Changing an antibody against restriction endonuclease subunit S

The surface this antibody covered was mostly loop, with helices at its edges. One loop offered aliphatic side chains and exposed backbone, and beside it lay a patch mixing histidine, arginine and lysine with hydrophobic residues. The target was a bacterial restriction endonuclease subunit S, possibly a single domain of it, and the binder was an antibody Fv. All structures and outcomes here were computed, not measured, with each effect judged by comparing predicted interfaces.

Target sequence: MNVENDWEQRKLGELVGIYDGVHQTPDYQDSGIMFLSVENIATLKSEKYISEAAFERDYKVYPEKGDILMTRIGDVGTTNVVETAEKVAFYVSLALLKPNGIDSYFLSNAMKTNPFLKGLRERTLVTAIPQKINKDEIGKIDIFITNNDEEQKKIGAYFHNLDNLITLHQRQHKLHLNMLL

Starting antibody: VH: DVQLQESGPSLVKPSQTLSLTCSVTGDSIKDEIWSWIRKFPGNRLEYMGYVYTPDDYNYNPSLKSRISITRDTSKNQYYLDLNSVTTEDTATYYCANLNKAYWGQGTLVTVSA VL: DIVLTQSPATLSVTPGNSVSLSCRASQSVGDYLHWYQQKSHESPRLLIKYASTLLSGIPSRFSGSGSGTDFTLSINSVETEDFGMYFCQQNSGNTLTFGGGTKLEIK

Predicted starting complex, target first:
Amino acid sequence: MNVENDWEQRKLGELVGIYDGVHQTPDYQDSGIMFLSVENIATLKSEKYISEAAFERDYKVYPEKGDILMTRIGDVGTTNVVETAEKVAFYVSLALLKPNGIDSYFLSNAMKTNPFLKGLRERTLVTAIPQKINKDEIGKIDIFITNNDEEQKKIGAYFHNLDNLITLHQRQHKLHLNMLL
Amino acid sequence: DVQLQESGPSLVKPSQTLSLTCSVTGDSIKDEIWSWIRKFPGNRLEYMGYVYTPDDYNYNPSLKSRISITRDTSKNQYYLDLNSVTTEDTATYYCANLNKAYWGQGTLVTVSA
Amino acid sequence: DIVLTQSPATLSVTPGNSVSLSCRASQSVGDYLHWYQQKSHESPRLLIKYASTLLSGIPSRFSGSGSGTDFTLSINSVETEDFGMYFCQQNSGNTLTFGGGTKLEIK
């Protein structure tokens, strides 16, 4: 079947729910619920924790397996897919994207394409340091996607495997297939 | 509309600490990056640094041993402290949200014996 | 530190004529270069972001161009309210610096 005929432009906010984390520095604990911020985006691992009481109080919506975290501050737009089933908390410097009916790895890689990155830049507040995007602007970004579920899964798995290989073999080899598409 | 207003002394003696307050009305300071900029006699602008959260701030390296930028979200204010001032710190000091292009009116601080 | 050098330091012009103001960066800033106007006794006012994007409410006689290290602010048919100081500003990398300014004054 013709894959190209299923592609369309959508607003990111039509495909995900968008949430931010807490706006205050939490009271860190030696153990408990792991707390993520922008420095943790690459690994989704942190040495910082909050109490379960603080988590229950402050996180009515929280990261779940298959959700996407994206940086809102600094190098805006860096994403990672949540792969743990354990509860994690996150700081305001990250946006939480909850996919609705779209493959998480496909979406995460579609967010690395030039059309998406142009929209991201237009909505990023970039005259200062660090750079920042407001939560309300994230959902307005145009993204180019396929509606075919099988195609999403195949593309998502391909990019996920390619990202793993690039990580293992050195960062200077920065060839992403979205630059060639 | 958002308004920023600087307040503090207009005259500070050498070796003292210059302390300024920026009061923000019309919006919350919580999820915004707040900066201090100064303009010297002769119209040179210098970026001093920003505060975003207690854990996320940065300062101009030329000032890093003397400067502190902090905030109080309950008062909707942020602050500049510049230690050990000299006459070379005489300038007009601005608070600003550069990303939204909001600037205070500026306050002239003279450092003089 | 990225140094922004603005030239000329002072530019005298008769209203109605067009001018160009230069900003040169000591190393590439991509298009992370912005232009401000500051009139006497006023705060700086952002005119142009990303080298060439005019802010809402700024007259169309203002325009910006350039990338990398060489940037230009152009004012077509200068009006009396345009006299004042003009600064470029960069935020490439983790530093933020301003140029030394160009004074636009009546000839």

Antibody residues are marked HC or LC for heavy or light chain, and unmarked residues belong to the target. Numbering runs sequentially along each chain. Each mutant was made from, and compared with, the best design so far, called the parent.

HC Glu32Asp, in CDR-H1, was a poorer predicted binder. The glutamate had only grazed Lys132 and Asn134, yet with the shorter aspartate the model could not place the antibody confidently. Such light contacts did not explain the loss, and the change was dropped.

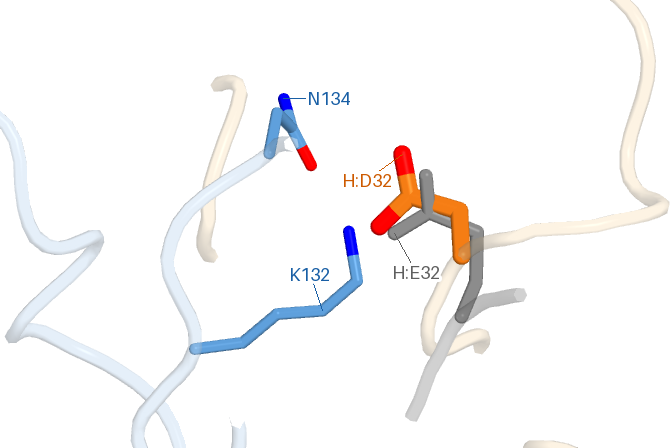
HC Glu32Asp near Lys132 and Asn134, with the old side chain in gray, the new one in orange and target residues in blue. In every panel, a dashed line is a polar contact in that particular model; the description keeps to bonds found in a majority of the models.

HC Lys30Trp, in the same loop, was expected to be a stronger binder. Where the lysine had hardly reached His23, the tryptophan lay against it and formed a hydrogen bond, probably helped by its broad ring and indole NH. HC Asp31 also gained a hydrogen bond to His23, and HC Tyr52 one to Arg72. This mutant became the parent.

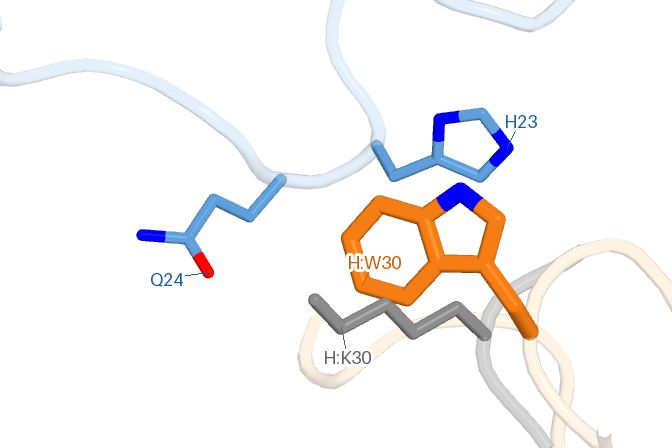
HC Lys30Trp with His23 and Gln24.

With HC Tyr52Trp, in CDR-H2, predicted binding was essentially unchanged. The larger ring kept the packing against Ile73, Val92 and Lys132 and added Ser93, but gave up the hydrogen bond to Arg72. Gain and loss may have cancelled, and the parent stayed.

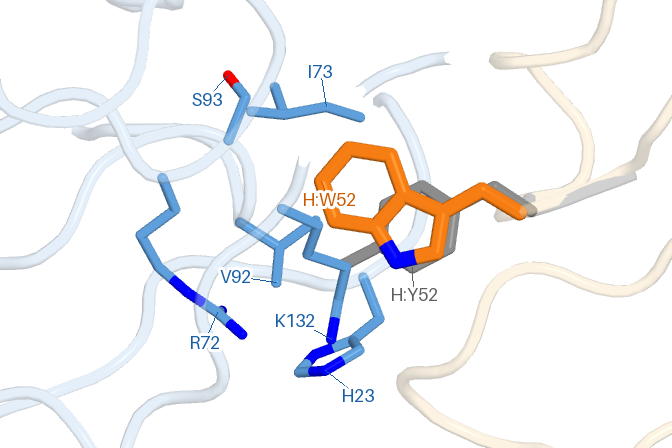
HC Tyr52Trp with Arg72, Ile73, Val92, Ser93 and Lys132.

HC Asp31Ser was far less likely to bind, by the model. This CDR-H1 aspartate had formed salt bridges with Arg72 and Lys132 and a hydrogen bond to His23, though it sat near the like-charged Asp20. With serine, no reliable binding position emerged. A short, neutral side chain presumably could not hold this basic patch, so the aspartate was kept.

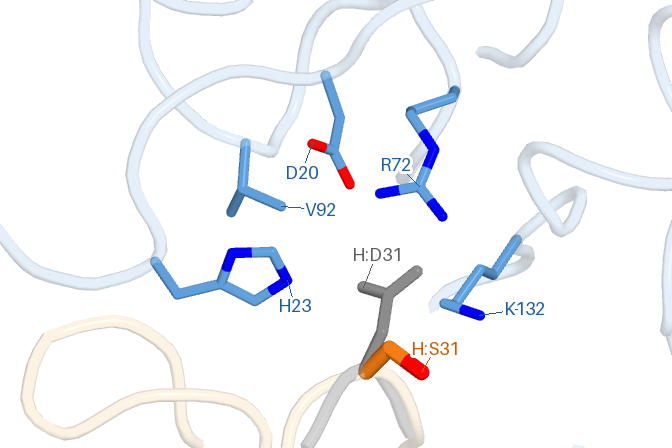
HC Asp31Ser, laid onto the parent's pose, with Asp20, His23, Arg72 and Lys132.

HC Tyr52Trp + HC Leu98Pro made a far better predicted binder. In CDR-H3, the leucine had touched Ala128 and bonded to Thr127 through its backbone, whereas the proline rested against Thr127. HC Trp52 lay on Val92 and Lys132. Elsewhere, HC Ile33 reached Leu125 and HC Glu32 bonded to Asn134, while HC Asp31 let go of Lys132. Since the tryptophan alone had been neutral, the proline probably mattered, by itself or in combination, perhaps by stiffening its loop. Both changes went into the new parent.

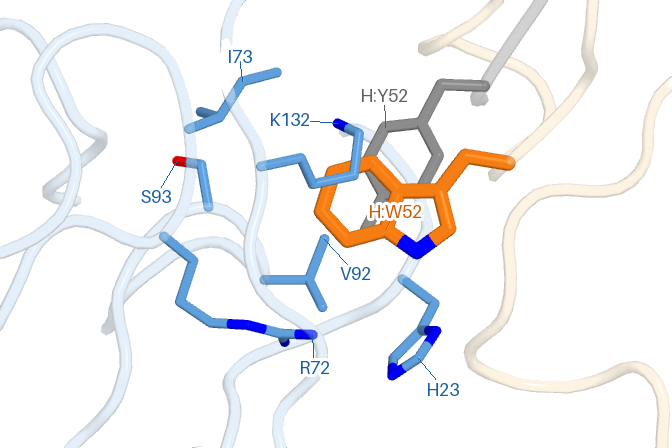
HC Tyr52Trp with Arg72, Ile73, Val92 and Lys132.

HC Ile33His, in CDR-H1, was about as likely to bind as the parent, by the model. Histidine filled the same space among Leu125, Thr127, Ala128 and Lys132 and added a hydrogen bond to Thr127. Losses elsewhere, including the bond from HC Trp30 to His23, may have offset that gain. The isoleucine stayed.

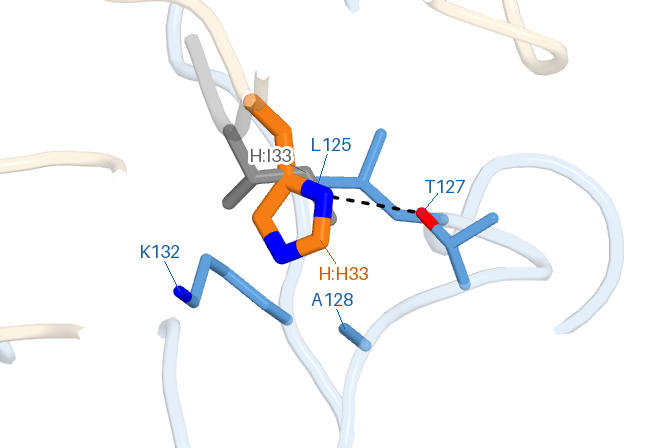
HC Ile33His with Leu125, Thr127, Ala128 and Lys132.

HC Tyr50Lys was expected to be a much weaker binder. The CDR-H2 tyrosine had pressed against Ala128 and Lys132 and hydrogen-bonded to the backbone of Ile129. Lysine did none of this and put a positive charge beside Lys132, while the framework residue HC Tyr47 lost its hold on Thr127. Lost packing and repulsion both plausibly contributed, and the change was discarded.

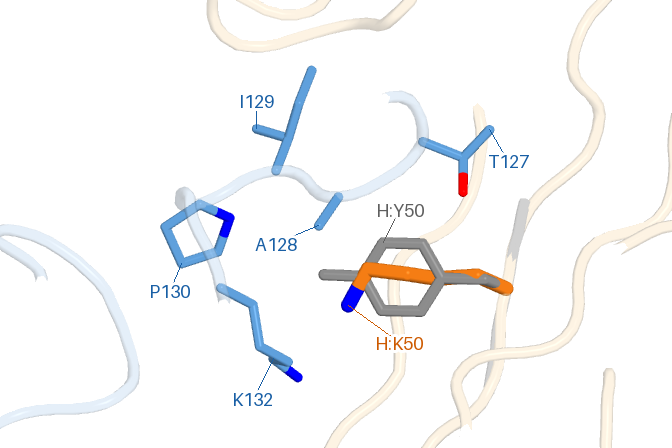
HC Tyr50Lys with Ala128, Ile129 and Lys132.

HC Pro98Ile came out as a poorer predicted binder. Isoleucine still touched Thr127, but HC Ile33 lost its contact with that residue and HC Tyr47 its bond to the backbone there. This suggested that the proline, which was retained, helped by shaping CDR-H3 and positioning nearby residues.

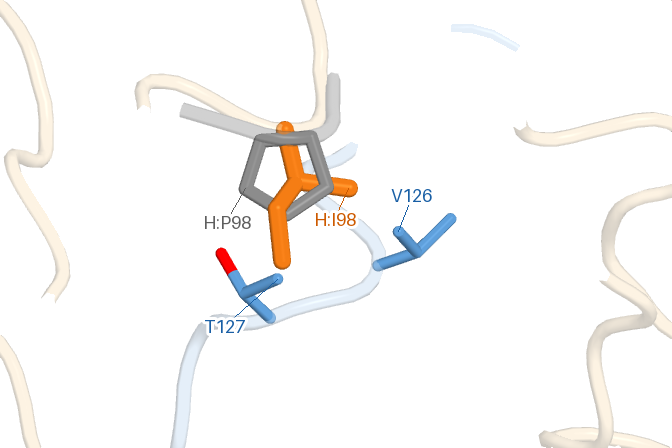
HC Pro98Ile with Val126 and Thr127.

By the model, HC Asp31Asn was less likely to bind. Asparagine kept the packing on His23 and replaced the charge clash near Asp20 with a hydrogen bond, but lost the salt bridge to Arg72. Taken with the serine mutant, this implied that the negative charge was worth more than it cost. The aspartate remained.

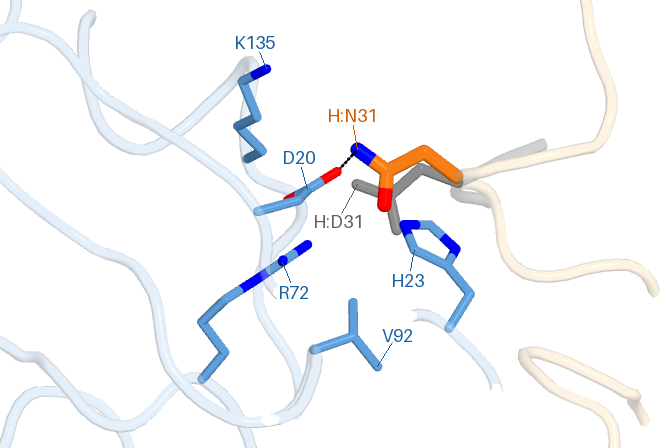
HC Asp31Asn with Asp20, His23 and Arg72.

HC Ile33Thr + HC Tyr50Gly + LC Tyr50Arg was a far poorer predicted binder, and the model settled on no convincing complex. The HC changes shrank side chains that had both covered Ala128 and Lys132. The LC change, in CDR-L2, replaced a tyrosine that had hydrogen-bonded to Thr124. No single change could be blamed, and none was kept.

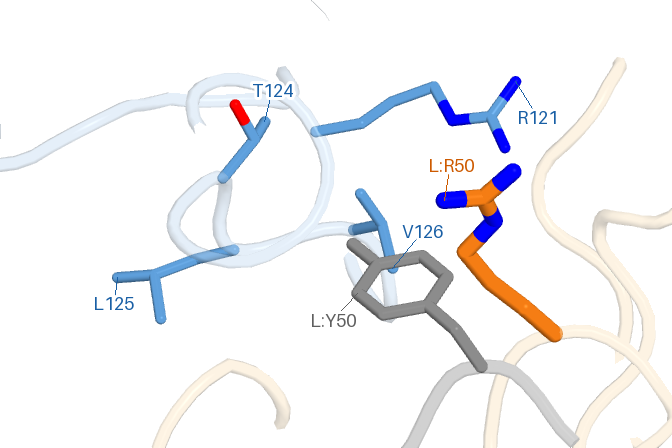
LC Tyr50Arg with Arg121, Thr124, Leu125 and Val126.

HC Thr53Phe, in CDR-H2, was expected to bind about as well as the parent. It traded a hydrogen bond to Tyr91 for packing on Val92, a contact that neighboring HC Trp52 lost in turn. One ring seemed merely to take over from another, and the threonine stayed.

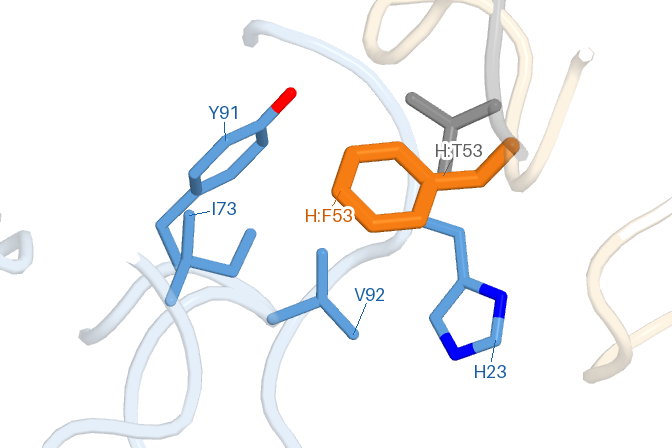
HC Thr53Phe with Tyr91 and Val92.

LC Tyr32Phe, in CDR-L1, made no real difference to predicted binding. Phenylalanine lay against Arg121 as the tyrosine had, and also touched Gln131. The hydroxyl appeared dispensable, but the parent was left as it was.

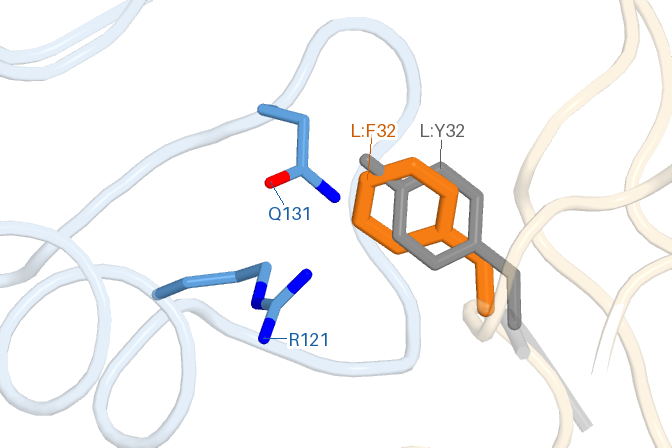
LC Tyr32Phe with Arg121 and Gln131.

HC Glu32Lys + HC Ile33Phe was expected to be a weaker binder. Lysine turned an unfavorable charge pairing with Asp136 into a salt bridge, but lost the hydrogen bond to Asn134. Phenylalanine held Leu125 and Lys132 while losing Thr127 and Ala128. Either loss might have outweighed the new bridge, and both changes were dropped.

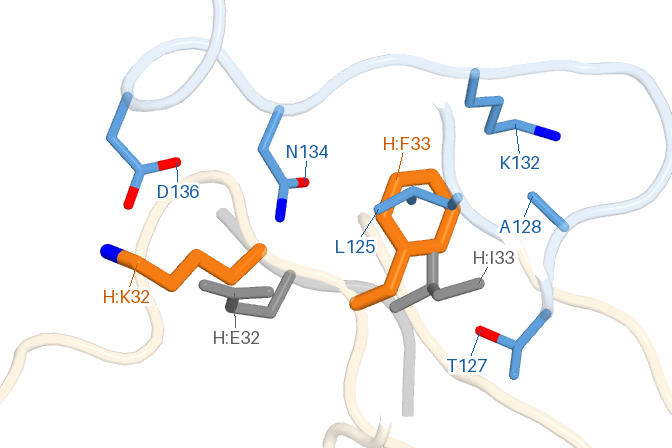
HC Glu32Lys + HC Ile33Phe with Leu125, Thr127, Ala128, Lys132, Asn134 and Asp136.

HC Glu32Asp + HC Pro54Glu + HC Asn58Phe was more likely to bind, by the model. The aspartate kept the bond to Asn134 without crowding the charge of Asp136. In CDR-H2, the glutamate hydrogen-bonded to Gln24 where proline had only brushed His23, and the phenylalanine packed against Ile129 where asparagine had bonded to its backbone. LC Lys49 and LC Thr53 also gained contacts, although HC Lys100 lost a salt bridge to Asp136. The credit could not be divided, especially as the aspartate alone had hurt the starting design. All three changes were carried forward.

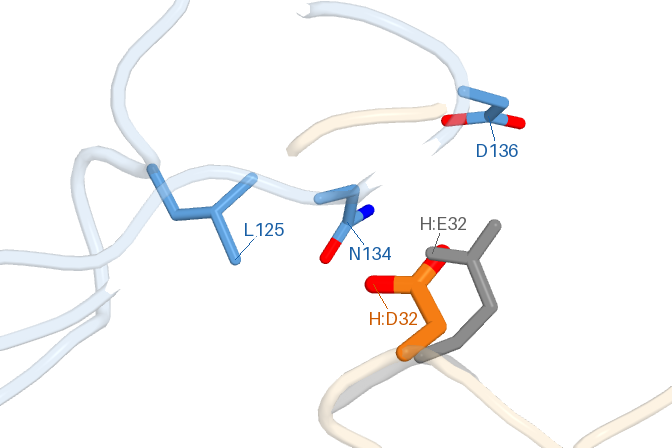
HC Glu32Asp with Leu125, Asn134 and Asp136.

HC Ile33Glu + HC Asp55Tyr was expected to be a much weaker binder. The glutamate gained a hydrogen bond to Thr127 and a salt bridge to Lys132, but no longer packed against either. In CDR-H2, the tyrosine touched Gln24 and gave up the aspartate's hydrogen bonds to Thr25. Either that loss or the cost of burying a charge could have been responsible, and the parent stood.

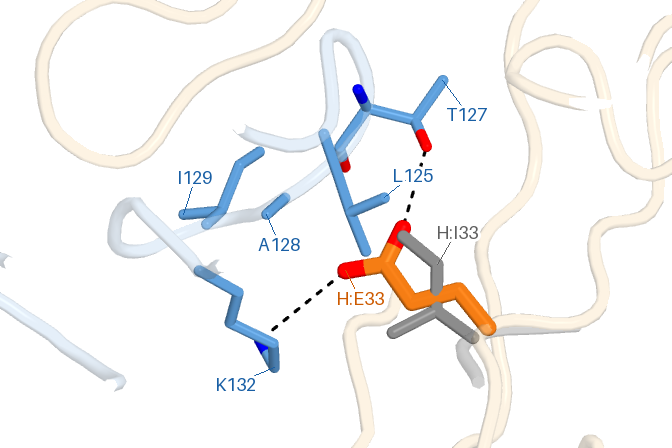
HC Ile33Glu with Leu125, Thr127, Ala128 and Lys132.

The best design overall carried Lys30Trp + Glu32Asp + Tyr52Trp + Pro54Glu + Asn58Phe + Leu98Pro, all on HC. It was a far better predicted binder than the start, with a confidently modelled interface.

Final antibody: VH: DVQLQESGPSLVKPSQTLSLTCSVTGDSIWDDIWSWIRKFPGNRLEYMGYVWTEDDYFYNPSLKSRISITRDTSKNQYYLDLNSVTTEDTATYYCANPNKAYWGQGTLVTVSA VL: DIVLTQSPATLSVTPGNSVSLSCRASQSVGDYLHWYQQKSHESPRLLIKYASTLLSGIPSRFSGSGSGTDFTLSINSVETEDFGMYFCQQNSGNTLTFGGGTKLEIK

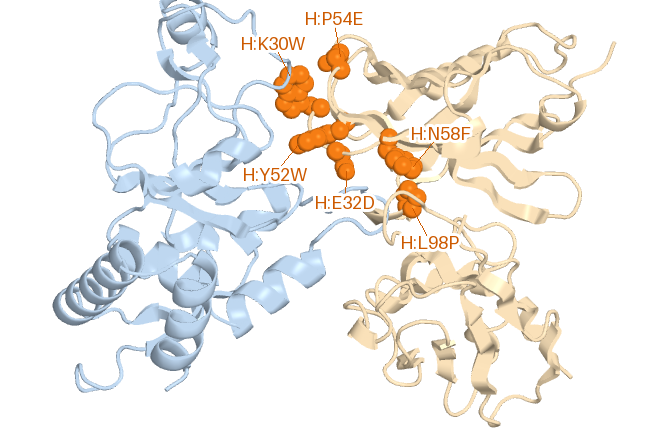
The final complex, with the target in pale blue, the antibody in pale orange and side chains that differ from the start as orange spheres.

The predictions favored a binder that wrapped the target loop from Leu125 to Ile129 with close packing and hydrogen bonds to its backbone. That meant tyrosine at HC 50, proline at HC 98 and isoleucine or histidine at HC 33, with HC Asn99, LC Gln89 and LC Asn91 supplying further backbone bonds. On the neighboring patch, they favored tryptophan at HC 30 against His23, aspartate at HC 31 facing Arg72, and either tyrosine or tryptophan at HC 52 over Val92. Asp32, Glu54 and Phe58 on HC were supported only as a set.

The model disfavored removing the charge at HC 31, putting lysine at HC 50 beside Lys132 and replacing the proline at HC 98 with isoleucine. It also disfavored combinations that thinned the packing at HC 33, even when they brought a new salt bridge.